# Fitting a minibinder to a patch of strands and loops on adenosylcobinamide kinase

A surface built from valine, isoleucine, cysteine and glycine offers few side chains that make good hydrogen bonds. A binder has to find its specificity in nonpolar shape, exposed backbone and the occasional charge. That was the problem posed by this site on adenosylcobinamide kinase from Eubacteriales.

The target sequence: MKLIIGGAFSGKEIYAEDHLSVLPIDCTPEEALKAPAISNLQNILRTLLERDENTDTFIEQLIEQNPNAVVICDEIGMGVVPLDPLERQWREATGRACCALAKSAETVIRVVCGIPVILKG

The starting design, a helical minibinder of 81 residues: NPPEEARLRAILLEIFRHYEEVMELAKEQSGLDPKKVEQNFVEYVMGNYGISEKKAREIYKMLGESKDFDDFYLKYRKRFN

Predicted starting complex, target first:
Amino acid sequence: MKLIIGGAFSGKEIYAEDHLSVLPIDCTPEEALKAPAISNLQNILRTLLERDENTDTFIEQLIEQNPNAVVICDEIGMGVVPLDPLERQWREATGRACCALAKSAETVIRVVCGIPVILKG
Amino acid sequence: NPPEEARLRAILLEIFRHYEEVMELAKEQSGLDPKKVEQNFVEYVMGNYGISEKKAREIYKMLGESKDFDDFYLKYRKRFN
């Protein structure tokens, strides 16, 4: 598994296309379990939370069933803490998800304004 | 309004810290095109903060001319009130 993180508009998808030769797609939670490259993991997690489904269980399934995926996720939690309980839960769930994926991933890359930083691998 | 001013300051601090990180990384990696670094920074600011391209380019120049955040903040406030 390769994990690509960075702020919104940091150029993560461009990095995946140019350096990993994959085309990331927006996936439903179900599609992500089979997709070779997943765009916007944070949106999948929001969808699960809106369905009142467990995001930690989903991440365990993703690691087990799709171990070779390229996973792209926005870094969430920079700046002001949101007052909305769903936004707060989403921020926390996304952070836990990225930590779990980073432990399992062979490669972790952070993209900062188009500049790749290798964090693992 | 004090809450709005505090919010503006927080946004400008985030932009400043991001600029510092970009410049540090650009310094460590040889062969980066300065025009591409600027363009990527401008697009980041536009997308994350809803700032116009013209203003984002002015902010980029202002950041490059500033010694620290306080200097940047004063320049920004003088330019844009």
């Amino acid at each position: 598994m390769k994990l690509i993180i960075g702020g919104a508009f940091s150029g993560k998808e461009i990095y995946a296309e140019d350096h990993l030769s994959v085309l990331p797609i927006d996936c439903t939670p179900e599609e992500a379990l089979k997709a070779p490259a997943i765009s916007n993991l944070q949106n999948i997690l929001r969808t699960l939370l809106e369905r009142d489904e467990n995001t930690d269980t989903f991440i365990e399934q993703l690691i087990e069933q799709n171990p070779n995926a390229v996973v792209i996720c926005d870094e969430i939690g920079m700046g002001v803490v949101p007052l909305d309980p769903l936004e707060r839960q989403w921020r926390e769930a996304t952070g836990r998800a990225c930590c779990a994926l980073a432990k399992s991933a062979e490669t972790v890359i952070r993209v900062v304004c188009g500049i790749p930083v290798i964090l693992k691998g | 309004n004090p809450p709005e001013e505090a919010r503006l300051r927080a946004i400008l601090l985030e932009i400043f810290r991001h600029y510092e990180e970009v410049m540090e990384l650009a310094k460590e990696q040889s062969g980066l095109d300065p025009k591409k670094v600027e363009q990527n920074f401008v697009e980041y600011v536009m997308g994350n903060y809803g700032i116009s391209e013209k203003k984002a380019r002015e902010i980029y120049k202002m950041l490059g001319e500033s010694k620290d955040f306080d200097d940047f903040y004063l320049k920004y406030r003088k330019r844009f009130n």

All the structures and outcomes here were predicted by computation, and none was measured in an experiment. A script chose the changes, and each mutant was built on and compared with the best design so far, the incumbent.

## The rim at Phe9 and the surface around Cys113

The first mutant combined N1S and E43I, which made the binder superior to the starting design in predicted binding. Binder position 1 had no lasting contact as either asparagine or serine, and position 43, on helix 2, only grazed the target's Phe9 before and after. Isoleucine may be a better neighbour than glutamate for an aromatic ring, but the contacts did not explain the gain. Both changes were carried forward.

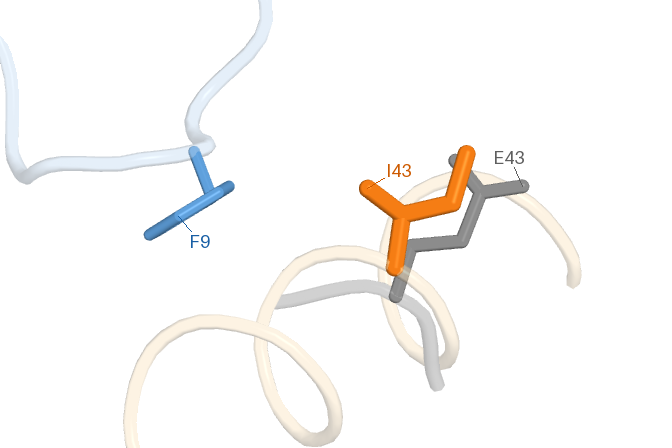
E43I beside the target's Phe9, with the old side chain in gray, the new one in orange and the target in blue. Only one of the repeated predictions is pictured each time, with dashes for its possible hydrogen bonds; the text counts only contacts that most of the models share.

After V22A, the modelled interface was about as stable as before. The binder's Val22, on helix 1, rested against the target's Cys113, and the smaller alanine still reached it. Elsewhere, binder Asn40 gained contact with target Gly114, while binder Tyr44 lost Cys113. Valine's extra methyl groups seemed dispensable, but the incumbent stayed.

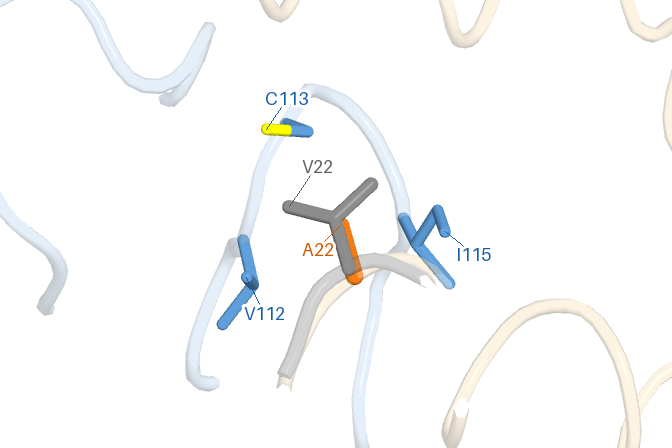
V22A with the target's Val112, Cys113 and Ile115.

The mutant with L25F and A26Q was predicted to engage the target far less strongly than the incumbent did. On binder helix 1, Leu25 had lain across the target's Val112, Ile115 and Val117, while Ala26 just brushed Ile115. The mutant could not be placed reliably on the target. A rigid ring may fit that aliphatic surface poorly, although the glutamine could share the blame. Both changes were dropped.

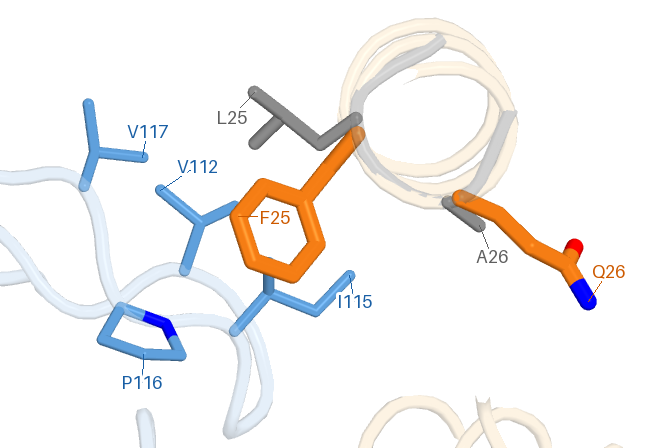
L25F and A26Q laid onto the earlier design's pose, near the target's Val112, Ile115, Pro116 and Val117.

L32Q seemed to help predicted binding, and it was kept. This binder loop residue leaned on the target's Ile115 as both leucine and glutamine. Glutamine's methylene groups can preserve such packing while its amide faces water, which might suit a partly exposed position.

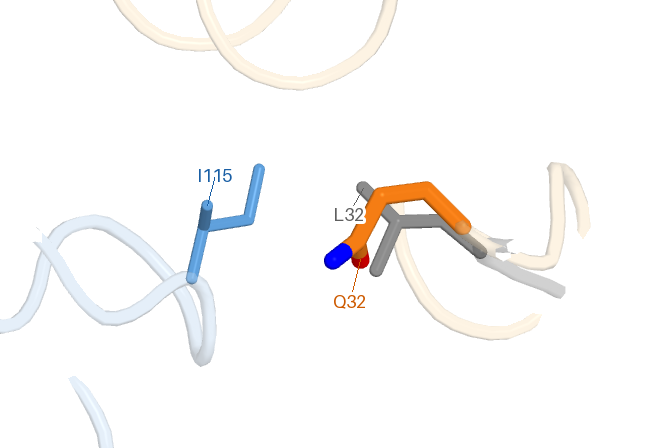
L32Q next to the target's Ile115.

Under E20M and K75L, computed affinity held roughly steady. Neither binder position, on helices 1 and 4 respectively, made a sustained target contact before or after. The new nonpolar side chains apparently had nothing on the target to cover, and neither was retained.

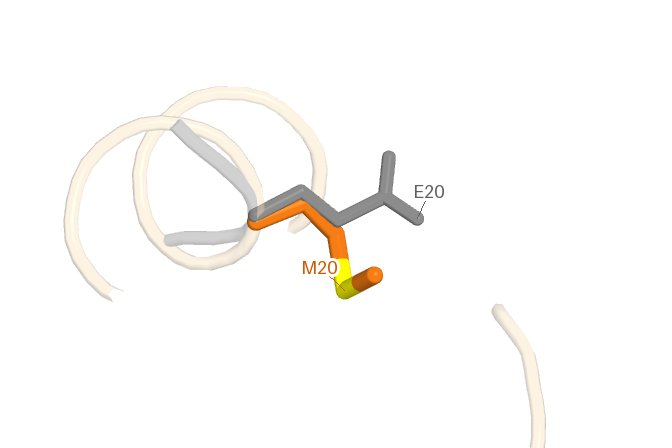
E20M, with no target residue close enough to be drawn.

## Helix 1 and the target's strands

H18L together with V22A made the binder superior to the incumbent in modelled binding. Both binder positions stayed against the target's Cys113, but contacts shifted along helix 2. Binder Val37 now met target Ile115, binder Ile43 settled onto target Phe9, and binder Tyr44 gave up Cys113 and gained the target's Gly7.

Since V22A alone had been neutral in an earlier design, Leu18 was the likelier contributor, perhaps in concert with the alanine. Leucine may suit the fairly nonpolar cysteine better than a polar imidazole does. Both changes entered the incumbent.

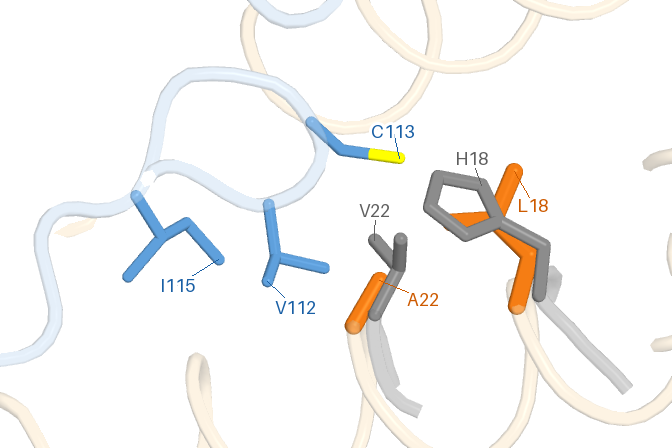
H18L and V22A with the target's Val112, Cys113 and Ile115.

After L25V and A26V, the predicted interface was far less stable, and the pair was discarded. Binder Leu25 had spanned the target's Val112, Ile115 and Val117, with Ala26 at the edge of that patch, but the mutant yielded no dependable bound arrangement. Valine is shorter than leucine and branches next to the backbone, so it may have lacked reach. Adjacent valines could also have weakened the helix.

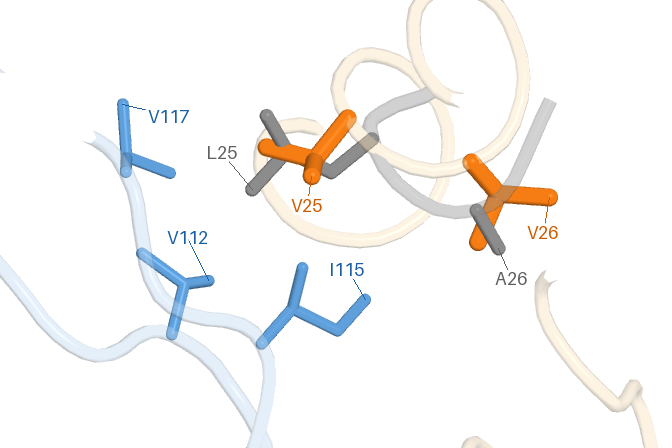
L25V and A26V facing the target's Val112, Ile115 and Val117.

## The loops at Ala8 and Cys113

The mutant carrying Y44M and N48F engaged the target far less strongly in the prediction and was set aside. On binder helix 2, Tyr44 had covered the target's Gly7 and Ala8, whereas methionine touched Gly7, Phe9, Ser10 and Cys113. Binder Glu14 also picked up target Met78. However, binder Asn48 had hydrogen-bonded to the backbone of Ala8, and phenylalanine could only lie against that residue. The wider packing may have failed to make up for the lost bond.

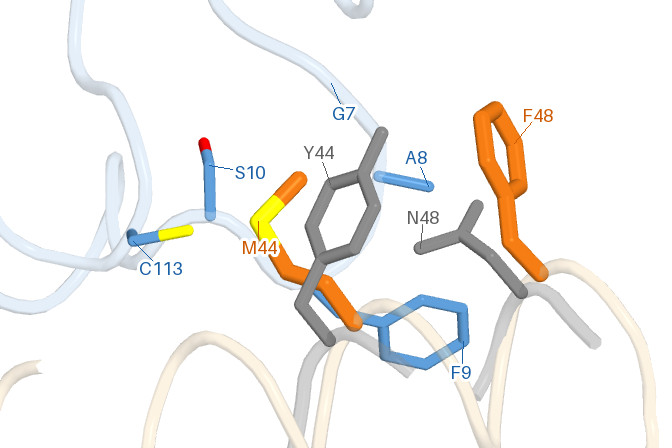
Y44M and N48F among the target's Gly7, Ala8, Phe9, Ser10 and Cys113.

L18F with F41W seemed to hurt predicted binding badly, so neither was kept. Both binder positions still contacted the target's Cys113, and Phe18 extended to target Val112. The target's Ile115 gained contact with binder Gln29 but lost binder Val37. Larger rings on both helices may have crowded the cysteine and shifted the binder, though neither change was tested alone.

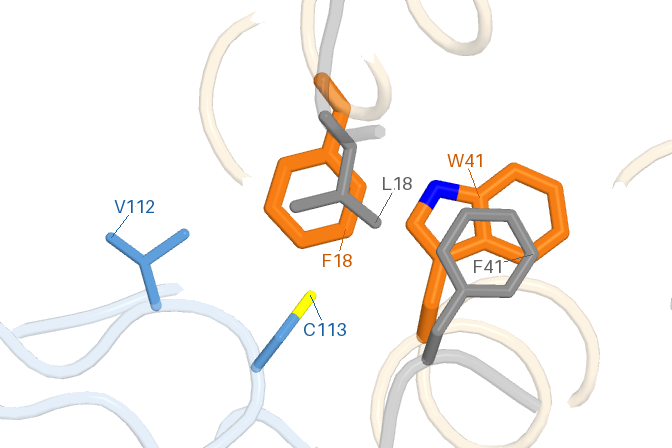
L18F and F41W around the target's Val112 and Cys113.

Under L18I and M23Q, expected affinity stayed about level. Binder Ile18 only skimmed the target's Val112 and Cys113, where leucine had sat against the cysteine, and position 23 on helix 1 remained out of contact. Binder Val37 and Ile43 also lost their packing on target Ile115 and Phe9, respectively. The looser contacts did not explain the level outcome, and the incumbent stood.

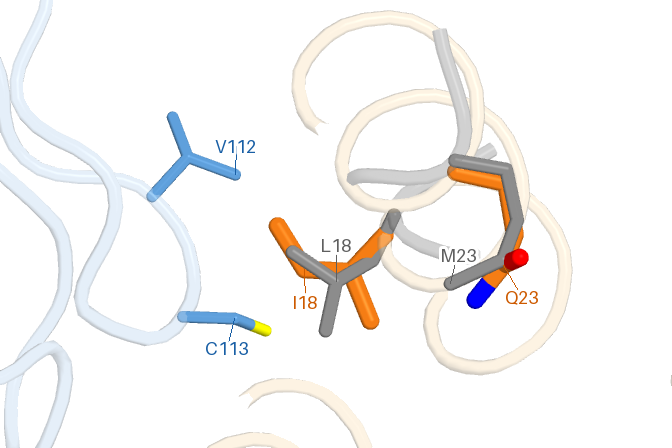
L18I and M23Q, shown with the target's Val112 and Cys113.

N48L alone left the binder far inferior to the incumbent in predicted binding. The hydrogen bond from binder Asn48 to the target's Ala8 backbone disappeared, and leucine made only glancing contact with target Phe9. Binder Tyr44 also replaced Ile43 against that ring. Leucine is close to asparagine in size but lacks its amide, so this single change pointed to the hydrogen bond as the important feature. Asn48 stayed.

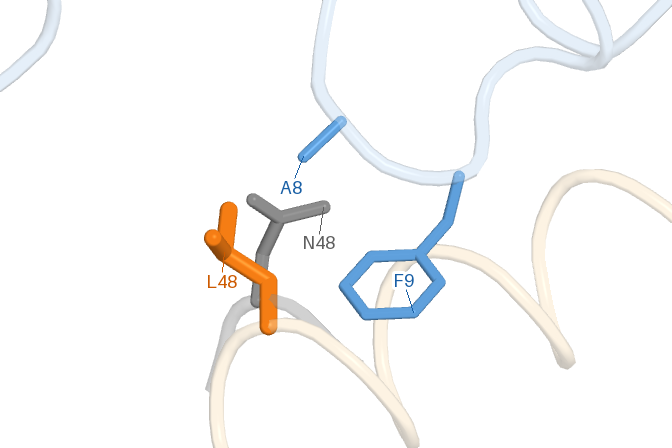
N48L beside the target's Ala8 and Phe9.

## Helix 2 and the binder's outlying positions

After Y44A and I51Y, the modelled interface was more stable, and both changes were adopted. Binder Tyr44 had lain on the target's Gly7 and Ala8, while alanine merely brushed Phe9. Position 51, in a binder loop, had no persistent contact in either form. Removing a bulky ring might have let helix 2 sit more comfortably against the target loop, but the credit could not be divided.

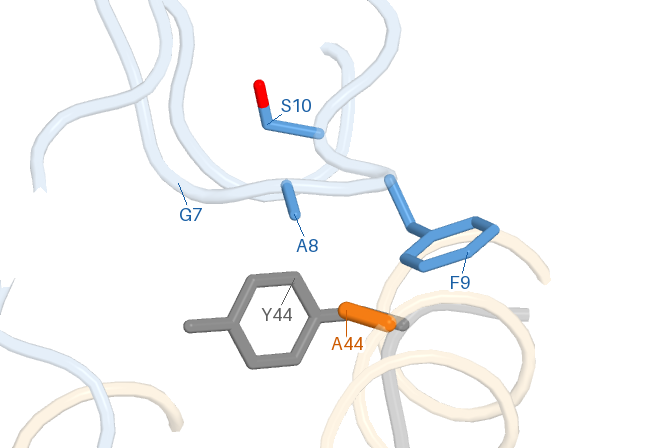
Y44A with the target's Gly7, Ala8, Phe9 and Ser10.

The L74R mutant was computed to engage the target about as strongly as the incumbent did. Neither leucine nor arginine at this site on binder helix 4 held a target contact, so the added charge presumably found no partner there. The change was not taken up.

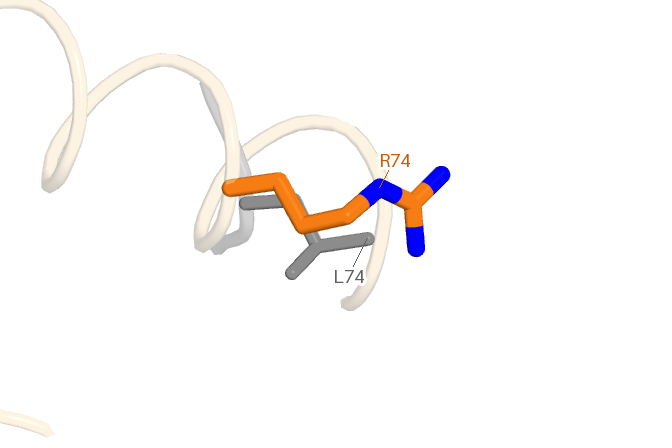
L74R, with no target residue near enough to appear.

F41I with Y49M appeared to hurt modelled binding severely and was rejected. On binder helix 2, Phe41 had pressed against the target's Cys113, while Tyr49 had no regular target contact. No trustworthy pose emerged for the mutant. Aromatic rings pair well with sulfur, and isoleucine may have been a poor substitute, although losing Tyr49 could also have disturbed the binder itself.

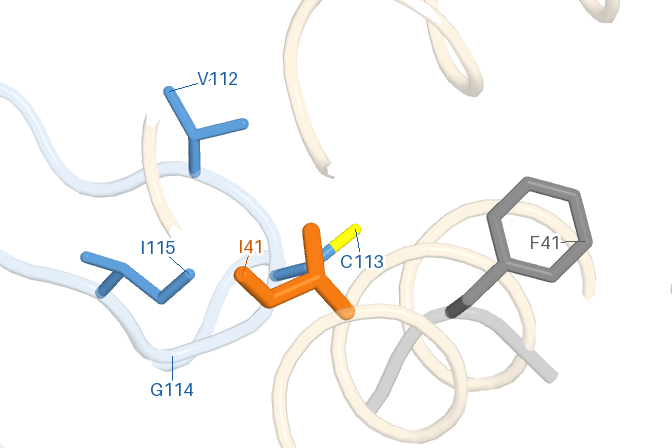
F41I laid onto the earlier design's pose, with the target's Val112, Cys113, Gly114 and Ile115.

Under A26M, Q39R and Y73E, predicted affinity went up, and all three were carried forward. Binder Met26 touched the target's Ile115 only lightly, as alanine had. Binder positions 39 and 73, on helices 2 and 4, made no steady contact before or after, so the contacts left the gain unexplained. Position 26 could evidently hold a long side chain, which cast more suspicion on the loss of Leu25 in the earlier paired changes.

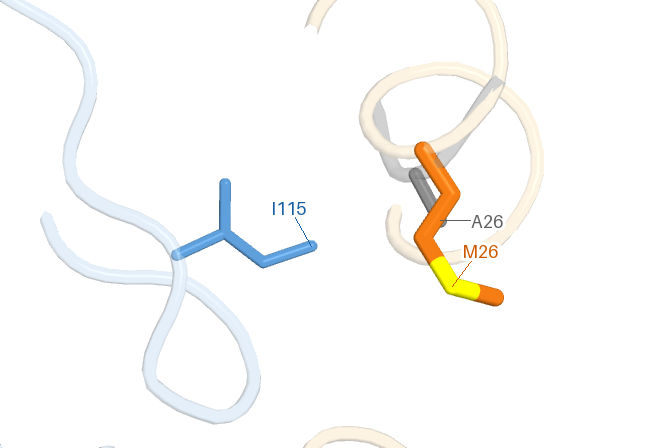
A26M near the target's Ile115.

## The flanks at Met78 and Phe9

E14F, L25K and Y49Q together made the binder far inferior in computed binding, and none was kept. In the incumbent, Glu14 on helix 1 lay against the target's Met78 and Gly79 and hydrogen-bonded to the Gly79 backbone. Binder Leu25 covered target Val112, Ile115 and Val117, while binder Tyr49 remained off the interface.

The mutant had no reliable placement. Phenylalanine's side chain cannot make that hydrogen bond, and lysine would bring a charge onto a nonpolar patch, but any of the three changes could have contributed.

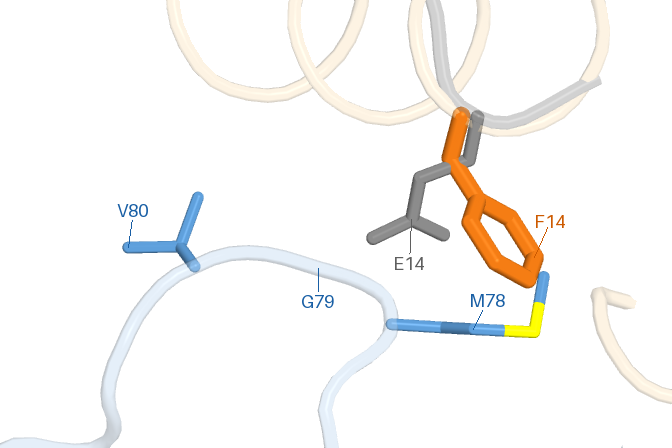
E14F laid onto the earlier design's pose, beside the target's Met78, Gly79 and Val80.

After I43Y and A44V, the predicted interface was much less stable, and the incumbent remained. Binder position 43 only grazed the target's Phe9 with either side chain. Binder Ala44 had by now settled against Phe9, whereas valine met target Ser10 instead, and binder Glu14 lost its packing on target Gly79. The branched valine may have nudged the binder out of position, though the tyrosine's role was not separated.

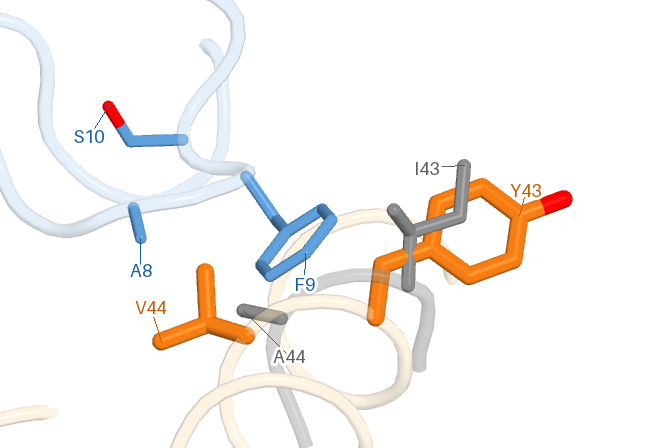
I43Y and A44V with the target's Ala8, Phe9 and Ser10.

## What this target wants from a binder

The best design overall carried N1S, H18L, V22A, A26M, L32Q, Q39R, E43I, Y44A, I51Y and Y73E, and it was predicted to bind far better than the starting design.

Its sequence: SPPEEARLRAILLEIFRLYEEAMELMKEQSGQDPKKVERNFVIAVMGNYGYSEKKAREIYKMLGESKDFDDFELKYRKRFN

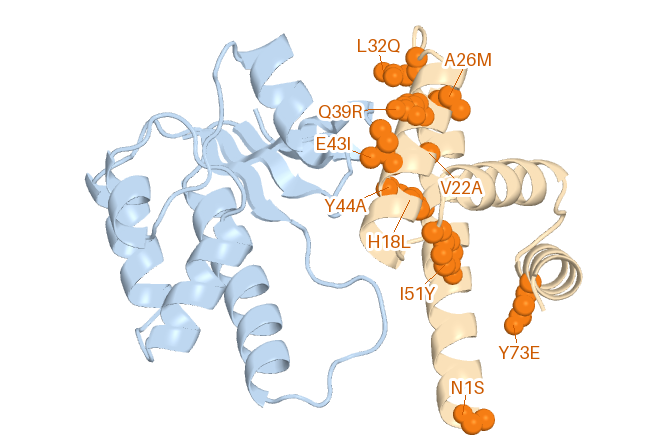
The whole final complex, with the target in pale blue, the binder in pale orange and the side chains that differ from the start as orange spheres.

The predictions favored a closely fitted nonpolar centre. Binder Leu25 covered the target's Val112, Ile115 and Val117, with binder Gln32 and Val37 also against Ile115. Around the target's Cys113, the preferred binder residues were leucine at 18 (isoleucine was tolerated), a small side chain at 22 and phenylalanine at 41. Alanine at binder position 44 suited the loop holding target Phe9.

Polar contacts surrounded that centre, mostly to the target's backbone. The best supported was the bond from binder Asn48 to target Ala8, while that from binder Glu14 to target Gly79 was only changed alongside other residues. Binder Gln29 and Asn40 bonded to the backbone of target Pro116 and Cys113, respectively, and binder Glu21 formed a salt bridge with target Arg110, though none of these three was varied.

The predictions argued against trading the binder's Asn48 amide for a nonpolar group. With the caution due to combined changes, they also disfavored replacing Leu25 or Phe41, enlarging positions 18 and 41 together, and pairing Tyr43 with Val44. They favored modest nonpolar side chains that fitted the patch while leaving its backbone hydrogen bonds intact.